# A helical minibinder for a Bacillaceae DNA-packaging protein

A tyrosine sits at the center of this site on a Bacillaceae DNA-packaging protein, with nonpolar side chains around it and acidic ones to one side. A 69-residue minibinder covers it with its second and fourth helices. All structures and binding outcomes here come from computation, and none has been measured.

Target sequence: MLDLDRIKGHLRIPHNLEDTEIQDYLDFAKQDVIEAVFDSQDPNLDMPKLEEDKLYQRAVIMLTTYYYENRMAISEVSQHESPFSVTHAIQTLRAHRDRYLCD

Starting binder: SPEVERLIRASGGDPRLAMLLRVLNRAGDPELPRAVDEVLAYADRGASPKEVRAEAMAKVIEILLERNS

Co-folded model of the target and the binder:
């Protein structure tokens, strides 16, 4: 029921150029909602029943929308940390390295 | 927000959660500070990064549903 075509309709995307990426975000959103609601993988989870639940679908649609609209920010976080943050941490450790040496 | 960044680290640095938290923080969402504090308290009690991520995501989803976007 909640599939790529329905998401593209919600986002008003008339082309197929991003279908793989949008499908990935949909799959991520489903996983993220399931993991948030069911603190562990419950073997009694009725997936067909959950997938037809309107509140579930609404949550998944909203997460997918956020992932798609902010996809550049997601990519930036996952690819690298801030160079200034990493450089500062290394310089701080080097300035105080004698604290970490045994003798 | 130092609390938001601390939560991102405590949850394992998940890029999707990081983006959601930063977007809500930039928007000034009135529910976010309490949600962050509650999840950080959970983390401080020894919750694993995976458990912290799940709890943080639950709080975020609740906020997003309340906004009715």
């Amino acid at each position: 029921m909640l599939d790529l075509d329905r998401i593209k309709g919600h986002l008003r995307i008339p082309h197929n150029l991003e279908d793989t990426e949008i499908q990935d975000y949909l799959d991520f959103a489903k996983q993220d909602v399931i993991e948030a609601v069911f603190d562990s993988q419950d073997p009694n989870l009725d997936m067909p029943k959950l997938e037809e639940d309107k509140l579930y679908q609404r949550a998944v649609i909203m997460l997918t929308t956020y992932y798609y609209e902010n996809r550049m920010a997601i990519s930036e976080v996952s690819q690298h940390e801030s160079p200034f943050s990493v450089t500062h941490a290394i310089q701080t450790l080097r300035a105080h390295r004698d604290r970490y040496l045994c003798d | 927000s130092p609390e938001v960044e601390r939560l991102i680290r405590a949850s394992g640095g998940d890029p999707r959660l990081a983006m959601l938290l930063r977007v809500l923080n930039r928007a000034g969402d009135p529910e976010l500070p309490r949600a962050v504090d509650e999840v950080l308290a959970y983390a401080d009690r020894g919750a694993s990064p995976k458990e912290v991520r799940a709890e943080a995501m639950a709080k975020v989803i609740e906020i997003l549903l309340e906004r009715n976007s």

That tyrosine is the target's Tyr66, contacted by binder residues Met19, Leu20, Val23 and Leu64. Each change below is made in the binder and compared with the current lead, initially the starting sequence.

## Around the paired tyrosines

Leu20Lys/Leu65Phe is strongly disfavored by the calculation. Leu20 lies against target Leu63, Tyr66 and Tyr67, while Leu65 meets target Leu55, Arg58 and Ala59, with a backbone hydrogen bond to that arginine. The variant has no reliable pose. A buried charge or an oversized ring could each be responsible.

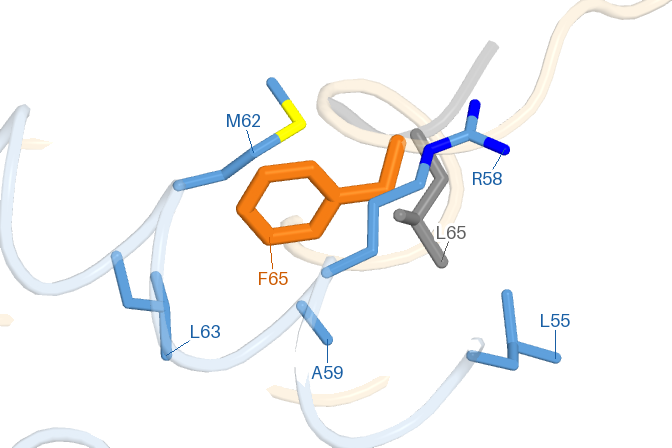
Leu65Phe overlaid on the earlier pose near target Leu55, Arg58 and Ala59, with the old side chain gray, the new one orange and target residues blue. Throughout, dashed lines are the polar contacts of just the one model drawn; some don't hold up in repeat predictions, and the text doesn't count them.

Met19Gln brings a large predicted loss. Met19 spreads across target Tyr66, Tyr67, Asn70 and Ile74, and without it the model cannot place the binder with confidence. Glutamine has similar reach, but its amide probably pays to shed water against this largely nonpolar surface.

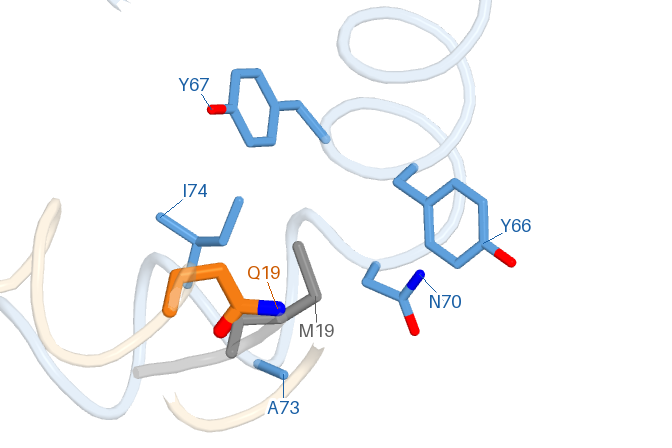
Met19Gln overlaid on the earlier pose beside target Tyr66, Tyr67, Asn70 and Ile74.

With Met19Leu/Arg22Tyr, predicted affinity is much lower, and the pose is uncertain. Leucine stays nonpolar but is shorter and branched, so it may fit the methionine's space poorly. Arg22 only grazes target Val77, yet its replacement could also contribute.

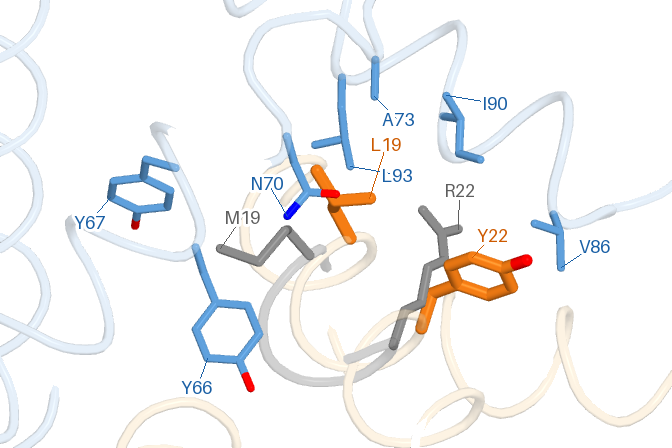
Met19Leu/Arg22Tyr with target Tyr66, Tyr67, Asn70 and Ala73.

Leu20Phe is predicted to destabilize the complex severely. No dependable arrangement replaces the leucine's packing on target Leu63 and both tyrosines. Since phenylalanine is also hydrophobic, size and shape appear to matter here.

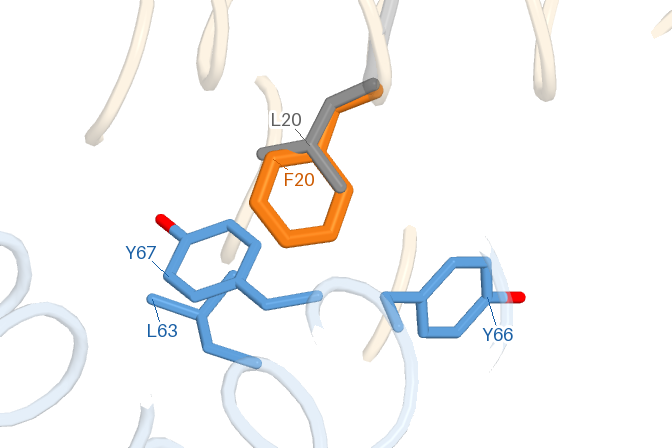
Leu20Phe overlaid on the earlier pose against target Leu63, Tyr66 and Tyr67.

## The nonpolar floor and its acidic border

Ile61Tyr is far less likely to bind, by the model. Ile61, on helix 4, rests against target Val33 and Leu63. Tyrosine yields no trustworthy pose, plausibly because this aliphatic surface offers little room for a ring and no good partner for a hydroxyl.

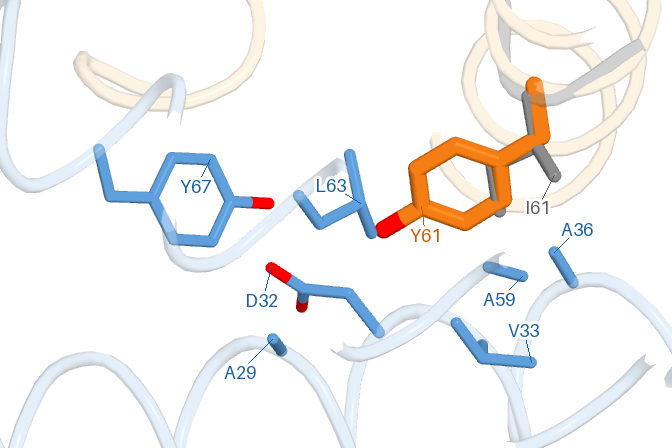
Ile61Tyr overlaid on the earlier pose near target Asp32, Val33 and Leu63.

For Met19Thr, the predicted loss is again large, with no settled binding mode. Short, polar and branched near the backbone, threonine probably cannot span the distance from target Tyr66 to Ile74 as methionine does.

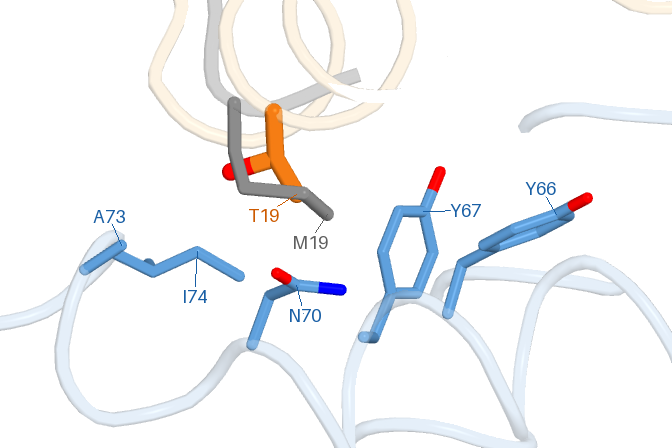
Met19Thr beside target Tyr66, Tyr67, Asn70 and Ile74.

The calculation heavily disfavors Arg53Glu/Leu65Pro. Arg53 forms salt bridges with target Asp32 and Glu35, which glutamate would be expected to repel. Proline may distort helix 4 where Leu65 meets target Arg58 and Ala59. The pose becomes unreliable, and the two effects cannot be separated.

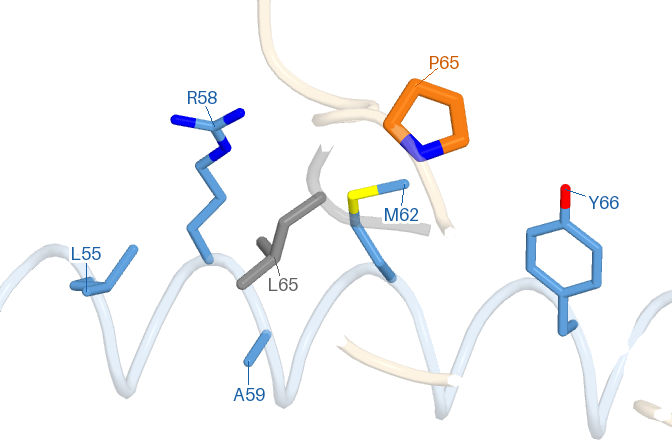
Leu65Pro overlaid on the earlier pose near target Leu55, Arg58 and Ala59.

## The margins of the contact surface

Pro2Asp is favored by the calculation and becomes the current lead. Neither residue keeps a steady contact with the target, though the pose shifts. Aspartate often suits the start of a helix, so it may help helix 1, but the contacts do not explain the gain.

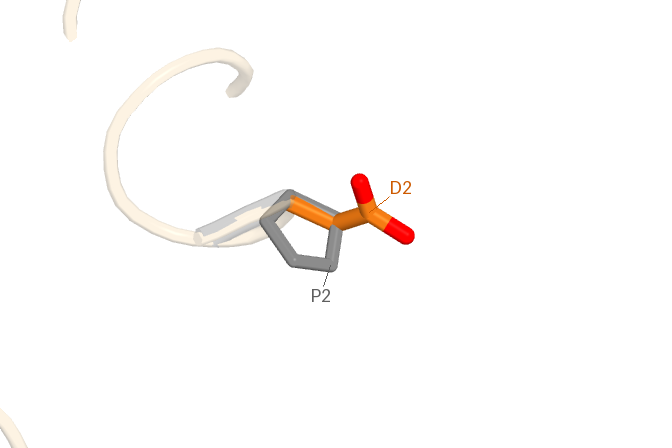
Pro2Asp, with the old binder overlaid on the new pose and no target residue near enough to draw.

Adding Val23Lys makes predicted affinity much lower. Val23 leans on target Tyr66, and the lysine variant finds no convincing pose. In this background, a long, charged side chain seems hard to accommodate beside the ring.

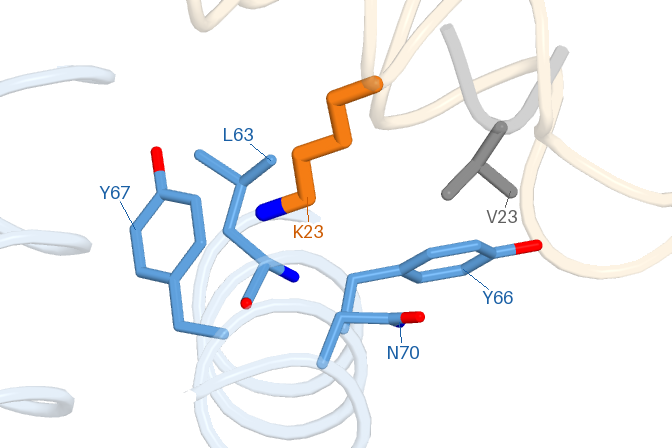
Val23Lys overlaid on the earlier pose near target Tyr66 and Asn70.

Ala54Ile also gives a large predicted loss. Ala54 just brushes target Glu35 and Ala36, and with isoleucine the binder's placement is unresolved. The light contact may mark a narrow gap that a branched side chain would force open.

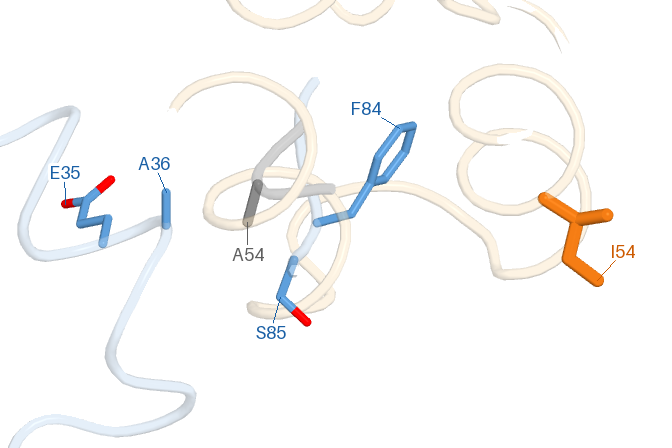
Ala54Ile overlaid on the earlier pose beside target Glu35 and Ala36.

Met19Phe/Ala54Ser is predicted to destabilize the complex greatly. A rigid ring replaces the flexible chain lying on the target's tyrosines, and a hydroxyl enters the space near target Ala36. With no credible pose to inspect, either change could be at fault.

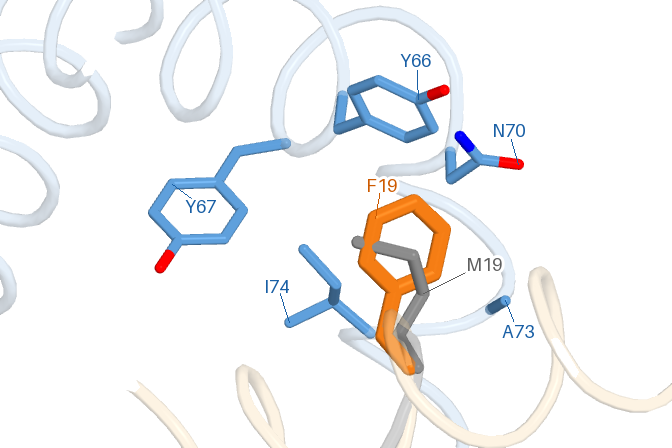
Met19Phe overlaid on the earlier pose among target Tyr66, Tyr67, Asn70 and Ile74.

Ser11Gly leaves predicted affinity about the same and is not carried forward. The pose moves, but neither residue at this helix 1 position holds a lasting target contact, consistent with the small effect.

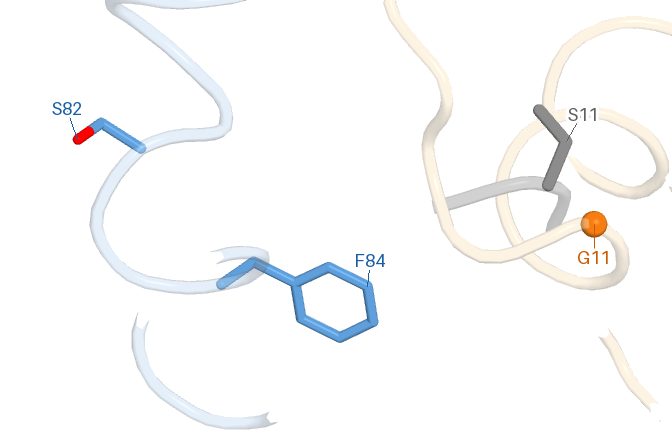
Ser11Gly with target Ser82 and Phe84.

Glu62Ala yields a predicted gain and joins Pro2Asp in the current lead. Neither side chain steadily engages the target. The pose shifts, and binder Asn68 loses its packing on target Met62. Alanine may firm up helix 4, or removing a negative charge may suit this acidic target; the contacts themselves offer no explanation.

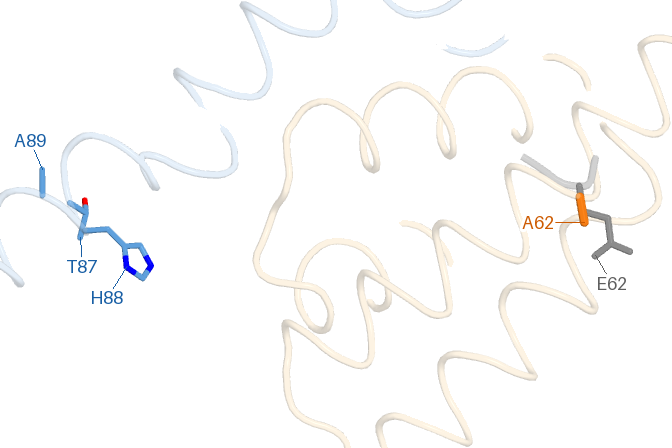
Glu62Ala with target Thr87, His88 and Ala89.

## The face over Tyr66, Tyr67 and Asn70

With Arg16Pro/Met19Phe, the binder is much less likely to bind, by the model, and has no well-defined pose. In the current lead, Arg16 lies along target Phe28, Tyr67 and Ile74 and forms a salt bridge with Asp32. Proline lacks that reach and charge, while phenylalanine again replaces the methionine, so neither can be singled out.

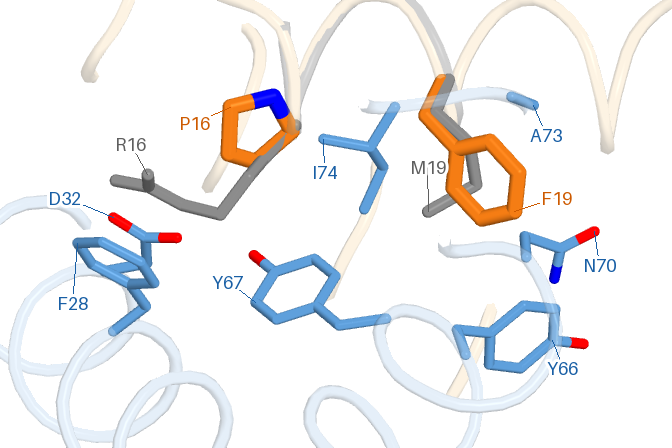
Arg16Pro/Met19Phe overlaid on the earlier pose near target Phe28, Asp32, Tyr66, Tyr67 and Ile74.

Val23Lys, now made alongside Glu62Ala, leaves predicted affinity essentially unchanged and is not retained. Lysine keeps the valine's contact with target Tyr66 and also reaches Asn70, packing against it and forming a hydrogen bond. Meanwhile, Leu20 loses target Leu63 and Leu65 loses target Leu55, perhaps cancelling the benefit. The contrast with the earlier Val23Lys design suggests that lysine's fit depends on the background, possibly through the shifted pose.

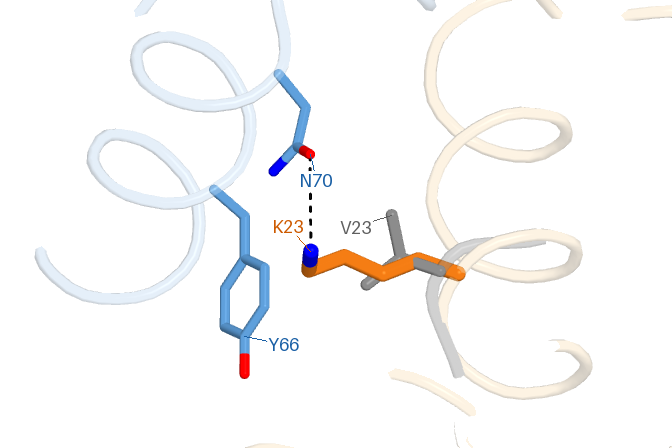
Val23Lys beside target Tyr66 and Asn70.

Val23Lys/Arg67Leu is predicted to stabilize the complex and becomes the current lead. Lys23 makes the same contacts as in the preceding design, and the same leucine contacts are lost. Binder Arg67 only skims target Tyr66, and Leu67 has no persistent partner, but binder Asn68 gains a hydrogen bond to that tyrosine. Since Val23Lys alone is neutral here, Arg67Leu appears to tip the balance, perhaps by letting the end of helix 4 settle. It is untested without the lysine.

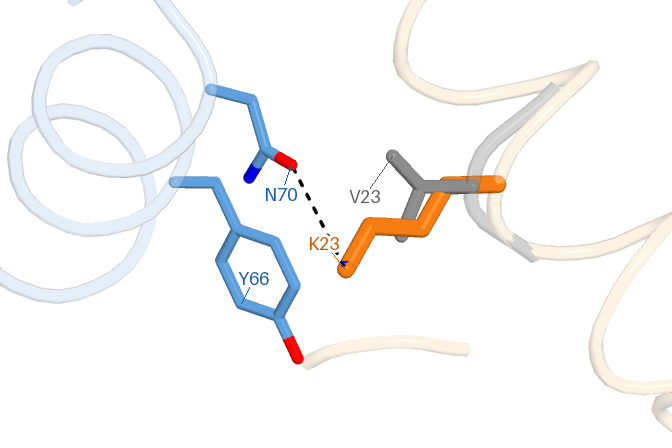
Val23Lys from the Val23Lys/Arg67Leu design, beside target Tyr66 and Asn70.

## The assembled interface

The best design overall carries Pro2Asp/Val23Lys/Glu62Ala/Arg67Leu. Its predicted affinity is far higher than that of the starting binder, and its interface is modelled with confidence.

Final binder: SDEVERLIRASGGDPRLAMLLRKLNRAGDPELPRAVDEVLAYADRGASPKEVRAEAMAKVIAILLELNS

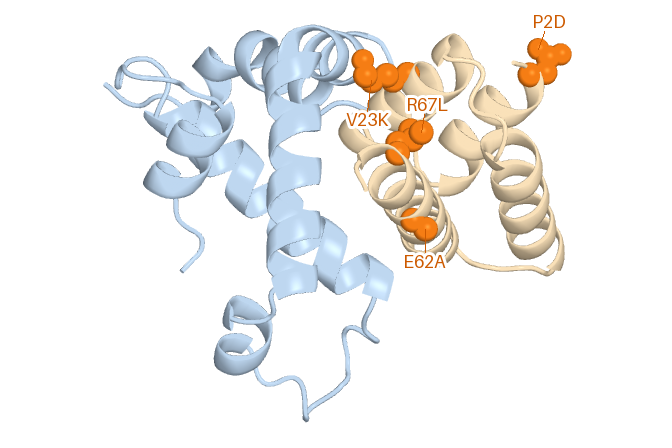
The final complex, with the target pale blue, the binder pale orange and side chains that differ from the start as orange spheres.

The predictions favor a closely fitted nonpolar core. Binder Met19 and Leu20 cover target Tyr66 and Tyr67, and Ile61 meets Val33 and Leu63. Leu64 and Leu65 extend this packing over target Met62, while Met57 and Ala58 cover target Ala36. Flexible methionine suits position 19, medium aliphatic side chains suit 20 and 61, and small alanine suits 54.

Around that core, the modelled interface pairs binder Arg16, Arg53 and Arg22 with target Asp32, Glu35 and Glu81, respectively. Binder Lys23 and Asn68 add hydrogen bonds to target Asn70 and Tyr66, although the lysine is tolerated only in the designs carrying Glu62Ala.

The calculations argue against polar residues at 19, aromatic rings at 20 or 61, and bulk at 54. Helical prolines, a charge at 20 and charge reversal at 53 also look risky, though they appear only in paired changes. This target is predicted to favor a binder that keeps its core intact and is refined at the edges and at positions without steady contact, such as 2, 62 and 67.